Client: The target is SEC22-like protein B, a vesicle trafficking protein: MLLLTMIARVADGLPLAASIQEDEQAFRDLQKYQSQAKQLFRKLNEQSPTRCTLEADTMSFHYIIEQGVCYLVLSEANFPKKLAFAFLEDLHSEFDEHRLFYFGYFSPPSVLHF

The starting nanobody, numbered sequentially like the target, is: DVQLVESGGGLVQAGGSLGLSCAASGTILSVLSSGWYRQAPGKQREMVATSYRSGFTYYADSAKGRFTISRDNAKNTVYLQMNSLKPEDTAVYYCNYLLRSRSEPLGNYWGQGTQVTVSS

Here is the predicted structure of the unmutated complex.
Amino acid sequence: MLLLTMIARVADGLPLAASIQEDEQAFRDLQKYQSQAKQLFRKLNEQSPTRCTLEADTMSFHYIIEQGVCYLVLSEANFPKKLAFAFLEDLHSEFDEHRLFYFGYFSPPSVLHF
Amino acid sequence: DVQLVESGGGLVQAGGSLGLSCAASGTILSVLSSGWYRQAPGKQREMVATSYRSGFTYYADSAKGRFTISRDNAKNTVYLQMNSLKPEDTAVYYCNYLLRSRSEPLGNYWGQGTQVTVSS
């Protein structure tokens, strides 16, 4: 299943949005994975792969980059990659339709605190 | 802003069937996923089934082959048909939506829950 969804601006790695699909009481490892994702965002640049899967223990990160925005999910390692990337494309489609609204409307402080 | 209303829970004998529904209402701009989770007493909440906007569905192993998720996009309603019910399916069932609303660009919403009890 998908456990964590994050959206970040590539230029500075700023998290723009996040959602957690798993029960917070089960989330001993959540802070670890959120930290790893934030570290990844800070390393991204214009030469980074625009579609990527990264293994993290029993979990996988999947991300796409479109027009300076990174769309990332955390899944269990056995979750179908095809489904993970289909979800990321749907997420990009929603965010892109309203990209001016999100970039102009999102307050970094209210988004950065998961 | 966004409200979820679950229905269809109740008491059923083992081997029986039950249909759940969950209607989302409010300022919903688009839906990315909708699905069902359950929580038995003293246990953690677990995913049962999720339907994605792409048309893909994903089931927990415990639900595979017995439960069917479906949706009606015009009504913003997600359904769970539960067949061959077992006593271990006894739980509170919660619907979940991941959606864009007027106030939240990536909102995770939960219903109040509906009790499903399977007697042996």

Consultant: Every complex here is a computed model, so the structures and binding outcomes are predictions rather than measurements.

Client: What does L106T do in the binder's CDR3?

Consultant: It is predicted to impair binding severely. Leucine lies against the target's strand residues T5, A17, A18 and S19, whereas the threonine variant has no reliable placement on the target. A shorter, more polar side chain probably cannot fill that site.

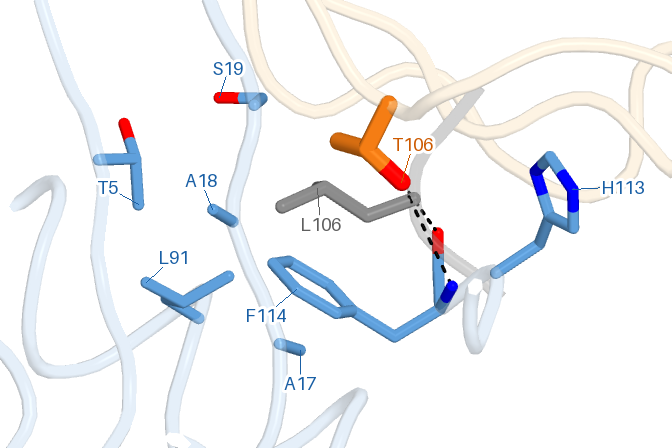
Binder substitution L106T near target T5, A17, A18 and S19, with the old side chain gray, the new one orange and target residues blue. The close-ups each come from a single predicted structure, whose polar contacts are dashed; the text goes by what most predictions agree on, which may be fewer bonds.

Client: How about R53K in CDR2 together with R102P in CDR3?

Consultant: The pair comes out ahead in the prediction and becomes the best design so far. Arginine 53 forms salt bridges with target D90 and E94; lysine keeps the E94 bridge and still touches D90, but loses the bridge and backbone hydrogen bond there. At binder position 102, arginine has no stable contact, while proline grazes target F101 and Y102. Binder S101 gains a backbone hydrogen bond to that tyrosine. Proline may steady the loop, but neither substitution can be credited alone.

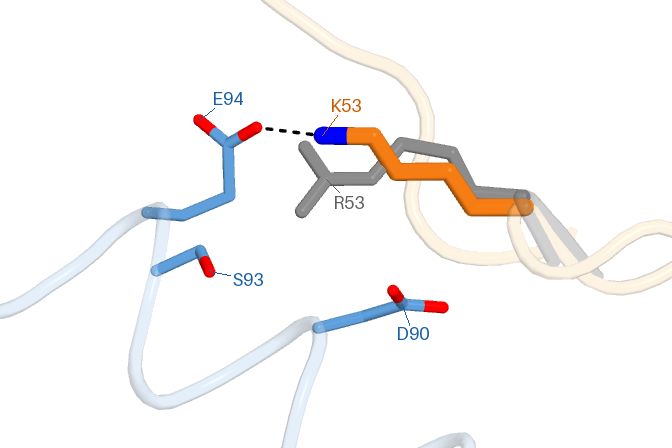
Binder substitution R53K beside target D90, S93 and E94.

Client: And L32S in CDR1?

Consultant: It falls far behind in the prediction. Leucine rests against D90, L91 and E94 on a target helix, and serine holds none of those contacts. The site seems to need nonpolar bulk despite its acidic neighbors.

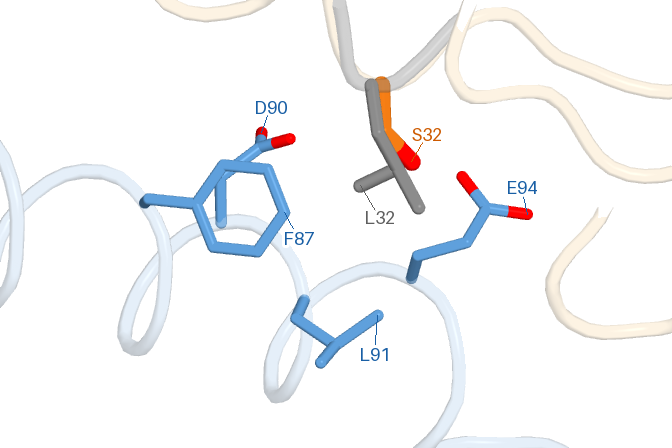
Binder substitution L32S facing target D90, L91 and E94.

Client: What if K53R is combined with N108Y in CDR3?

Consultant: Together they are predicted to impair binding. Arginine regains its bonds to target D90. Tyrosine lies along target S19, I20 and Q21 but gives up asparagine's hydrogen bond to the I20 backbone. Binder S54, R100 and S101 also lose hydrogen bonds. Those losses may outweigh the gains, though the blame cannot be divided.

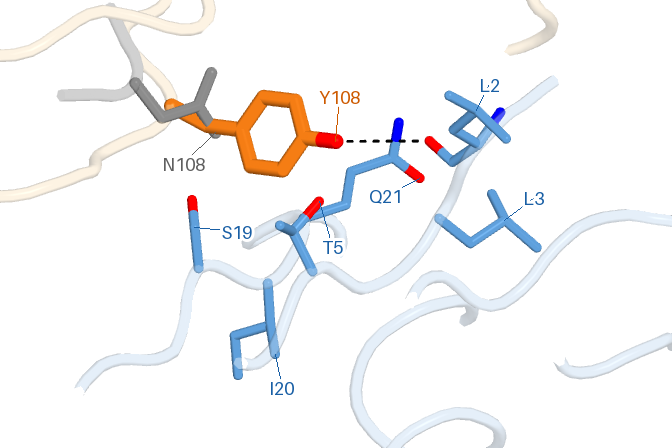
Binder substitution N108Y near target S19, I20 and Q21.

Client: How does Y58E fare in CDR2?

Consultant: It comes out behind in the prediction. Tyrosine covers target F79, P80 and L83. Glutamate keeps F79 and hydrogen bonds to the backbone of target M1, but approaches the like-charged target E76. Binder Y52 also loses target L83, so reduced coverage of this hydrophobic patch may matter.

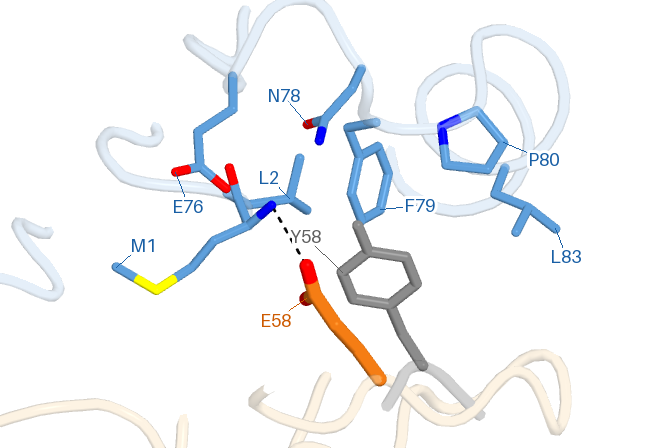
Binder substitution Y58E among target M1, E76, F79, P80 and L83.

Client: What happens with L106K?

Consultant: Binding is predicted to be greatly impaired, and the complex cannot be modeled with confidence. Leucine now nestles among target T5, I7, A17, A18, S19 and L91. Burying a charge in that largely nonpolar pocket is probably costly.

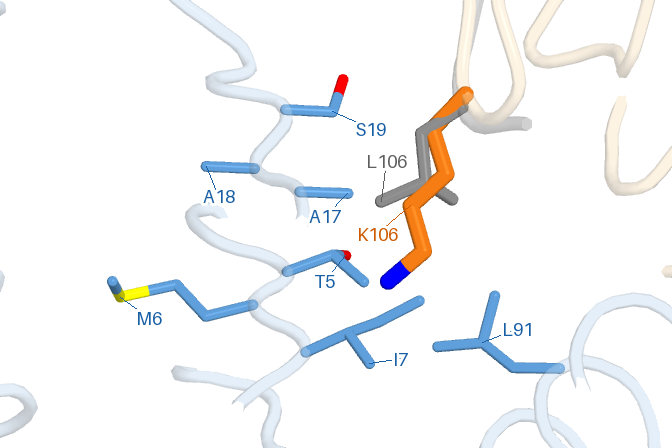
The binder's L106K variant laid onto the earlier design's pose, near target T5, I7, A17 and L91.

Client: And N96Y in CDR3?

Consultant: The prediction is essentially unchanged, so asparagine stays. Its hydrogen bond to target Q21 gives way to a glancing contact from tyrosine, suggesting that the bond contributes little.

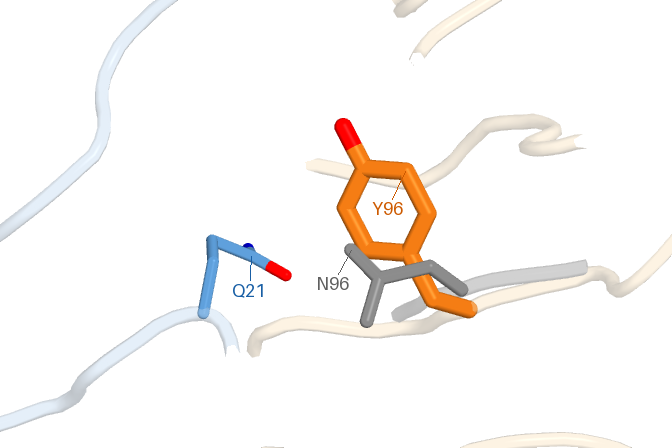
Binder substitution N96Y beside target Q21.

Client: What does F56D do in CDR2?

Consultant: It is predicted to improve binding and joins the best design so far. Phenylalanine touches target L83 and A86; aspartate keeps only L83, while binder Y52 gains contact with target F79. Removing the ring may let its neighbor settle better, but the contacts do not fully explain the gain.

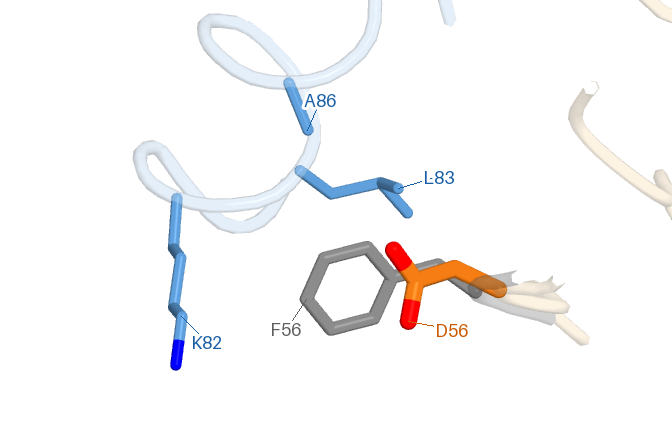
Binder substitution F56D near target K82, L83 and A86.

Client: What about S101Y in CDR3?

Consultant: This trial comes out behind in the prediction. Both residues hydrogen bond to target Y102 through their backbone, the ring adds no contact, and binder R100 gains one with target E94. The contacts leave the setback unexplained.

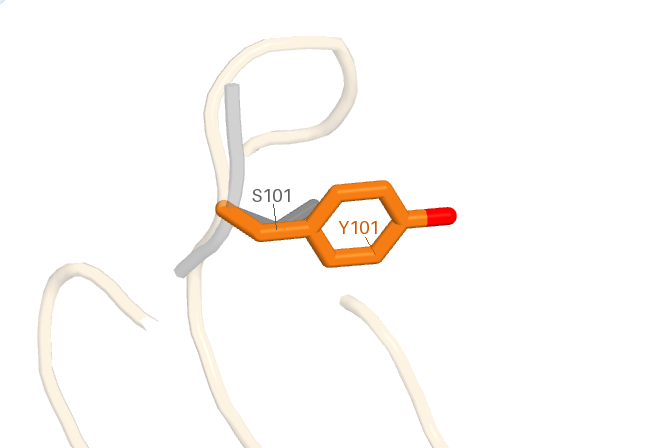
Binder substitution S101Y, with no target residue close enough to be drawn.

Client: And Y58R?

Consultant: It is predicted to impair binding sharply. Arginine reaches the same target F79, P80 and L83 as tyrosine, but binder Y52 loses target L2. A positive charge may suit this hydrophobic patch poorly, although so small a contact change hardly accounts for the drop.

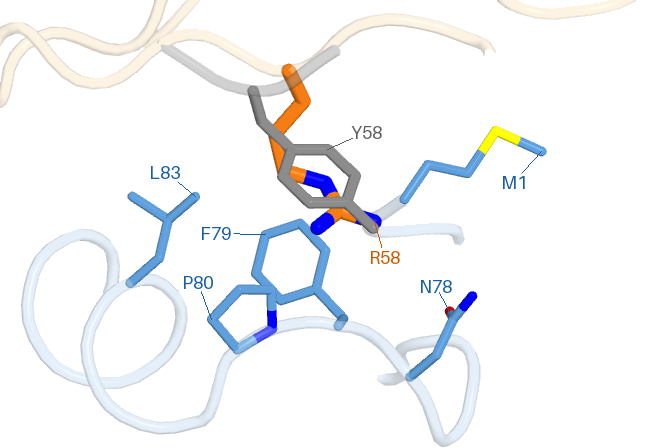
Binder substitution Y58R against target F79, P80 and L83.

Client: How does S30P do in CDR1?

Consultant: It comes out level in the prediction and is not kept. Serine hydrogen bonds to target E94, while proline simply leans against it, so that bond appears dispensable.

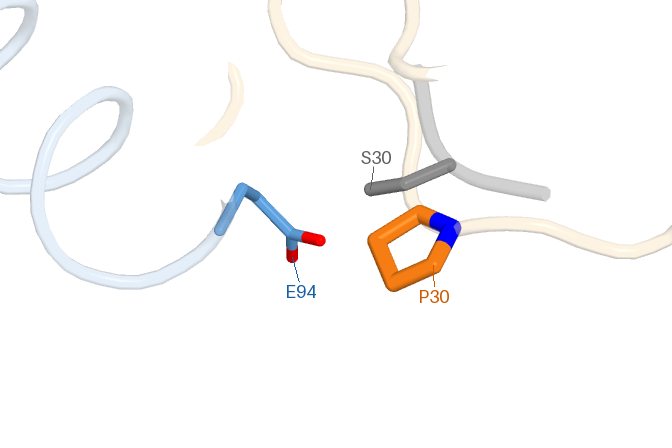
Binder substitution S30P beside target E94.

Client: What about R100L in CDR3?

Consultant: This is predicted to improve binding, giving a new best design so far. Arginine makes a salt bridge with target E94 and a hydrogen bond to H98, and touches Y102. Leucine gives up both bonds and sits against E94 and Y102. Binder L29 now reaches target H98 and F101, and binder K53 gains packing against E94, though binder L32 and L106 lose target D90 and S19, respectively. A compact nonpolar residue may let the loops fit this helix more closely.

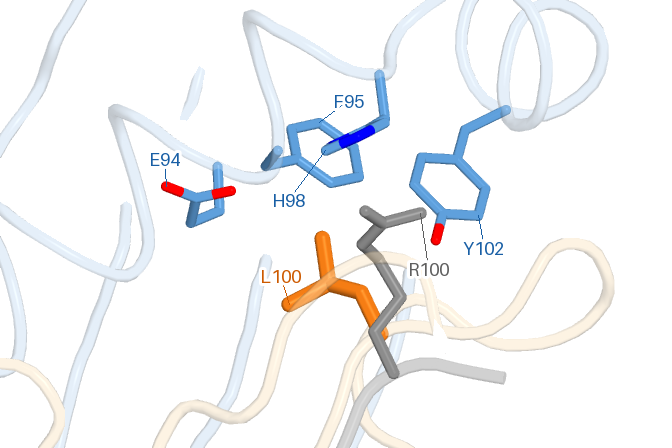
Binder substitution R100L near target E94, F95, H98 and Y102.

Client: What does Y58E do in this design?

Consultant: Here it leaves predicted binding about the same and is not adopted. Tyrosine now touches target M1, F79 and P80. Glutamate loses P80, again bonds to the M1 backbone and again nears E76, while binder N108 gains a hydrogen bond to target Q21. The like charge is present in both trials, so the earlier penalty seems to depend on the surrounding design.

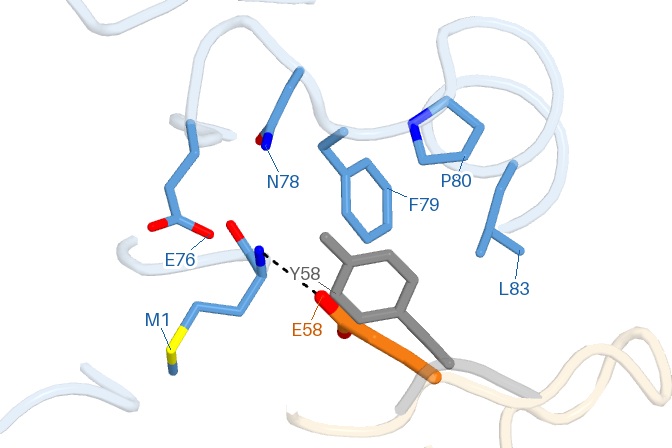
Binder substitution Y58E near target M1, E76, F79 and P80.

Client: And Y58I?

Consultant: The prediction hardly moves, and tyrosine stays. Isoleucine keeps target F79 and P80 and trades M1 for L83, so a ring appears unnecessary here.

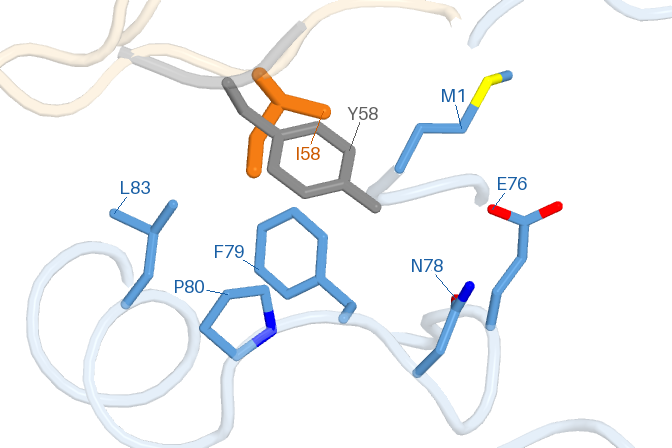
Binder substitution Y58I near target M1, F79, P80 and L83.

Client: How about L106Y?

Consultant: It lands far behind in the prediction. Tyrosine hydrogen bonds to target T5, keeps L91 and reaches S19 and F87, but loses leucine's contacts with M6, I7, A17 and A18. Even added contacts from binder L32 do not compensate. The ring is probably too large to seat in the pocket.

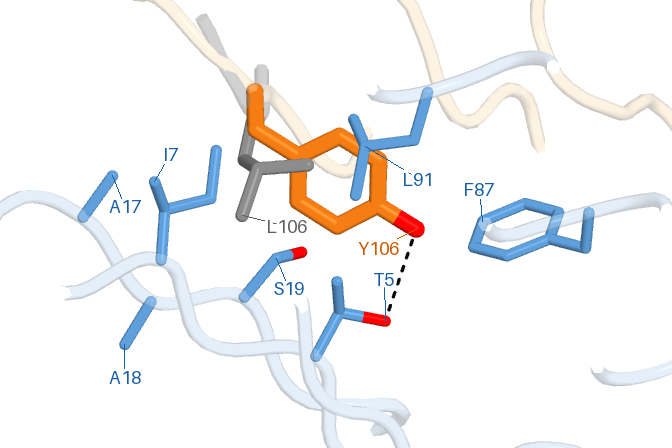
Binder substitution L106Y among target T5, I7, A17, F87 and L91.

Client: What comes of Y52N with K53R, both in CDR2?

Consultant: The combination is predicted to impair binding. Tyrosine spans target L2, F79, L83 and F87, whereas asparagine only brushes A86 and D90. Arginine keeps lysine's contacts, including the salt bridge to target E94. The lost aromatic packing is the likelier cause, though this trial does not isolate it.

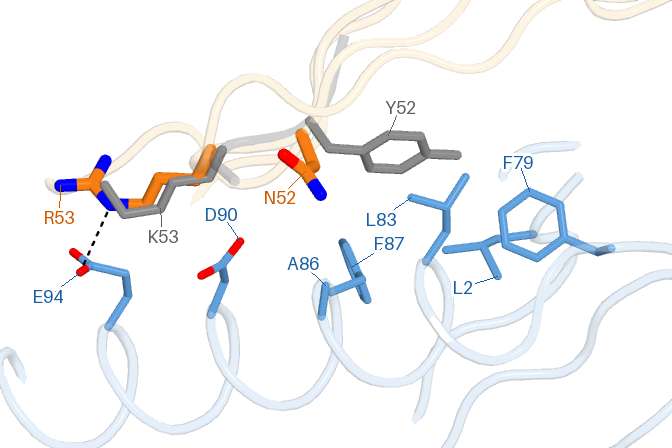
Binder substitutions Y52N and K53R near target L83, F87, D90 and E94.

Client: And Y58F?

Consultant: It is neither ahead nor behind in the prediction, and is not carried forward. Phenylalanine keeps target M1, F79 and P80 and adds N78, suggesting that tyrosine's hydroxyl matters little.

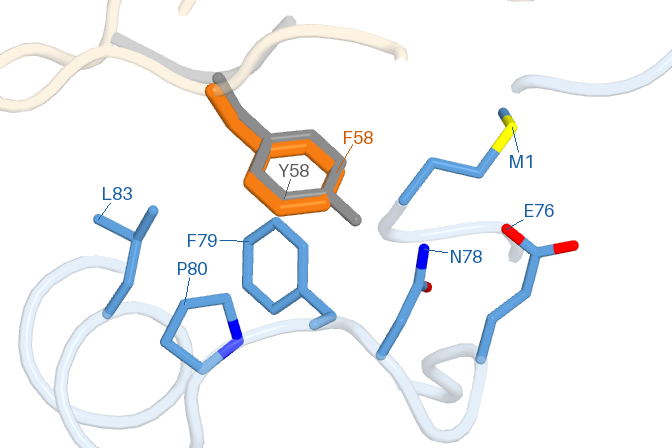
Binder substitution Y58F near target M1, N78, F79 and P80.

Client: What about Y52R together with Y58F?

Consultant: That pair comes out far behind in the prediction. Of the target residues that Y52 covers, arginine retains only F87, while F58 touches F79 and L83 but not M1 or P80. Binder K53 and S54 lose contacts with target D90, and binder D56 loses L83. Since Y58F alone is neutral, Y52R is the probable cause, putting a charge on a hydrophobic surface.

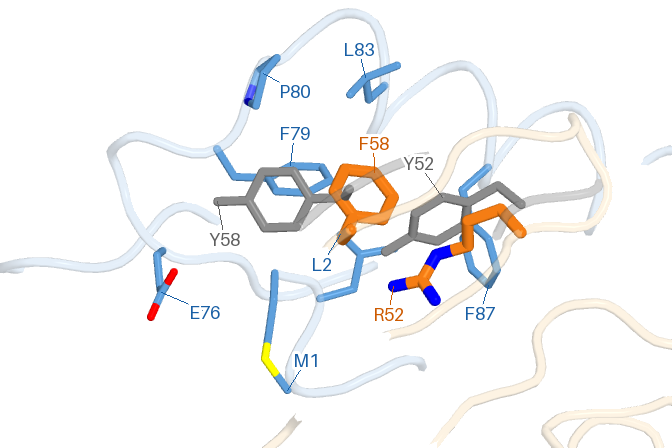
Binder substitutions Y52R and Y58F near target L2, F79, L83 and F87.

Client: Which design is best overall?

Consultant: The one carrying R53K, F56D, R100L and R102P. It comes out far ahead of the start in the prediction, with a confidently modeled interface.

Its sequence is: DVQLVESGGGLVQAGGSLGLSCAASGTILSVLSSGWYRQAPGKQREMVATSYKSGDTYYADSAKGRFTISRDNAKNTVYLQMNSLKPEDTAVYYCNYLLLSPSEPLGNYWGQGTQVTVSS

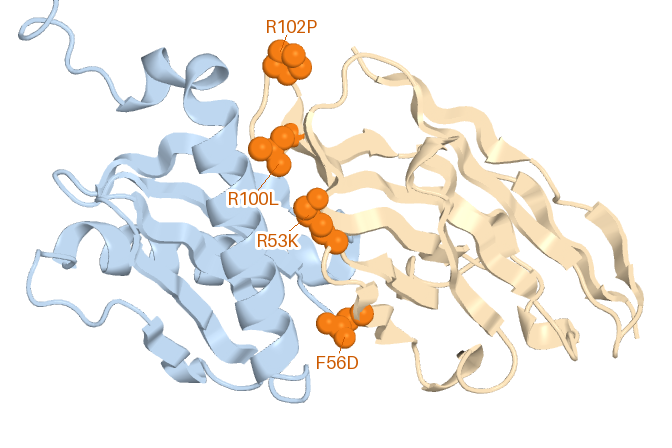
The whole final complex, with the target pale blue, the binder pale orange and side chains that differ from the start as orange spheres.

Client: So what does this target want from a binder?

Consultant: The predictions favor well-fitted hydrophobic anchors: leucine at binder position 106 in the pocket around target T5, I7, A17 and L91, leucine at 32 against L91, and tyrosine at 52 across L2, F79, L83 and F87. Along the helix bearing target E94 and Y102, they favor leucine over arginine at binder position 100, and lysine at 53, bridging to E94, in combination with proline at 102. Aspartate is preferred to phenylalanine at 56, while positions 30, 58 and 96 allow some variation.

They disfavor threonine, lysine or tyrosine at 106, serine at 32, arginine at 58, tyrosine at 101 and, judging from paired substitutions, polar or charged replacements at 52. Overall, the predictions favor preserving snug nonpolar packing over adding hydrogen bonds or salt bridges.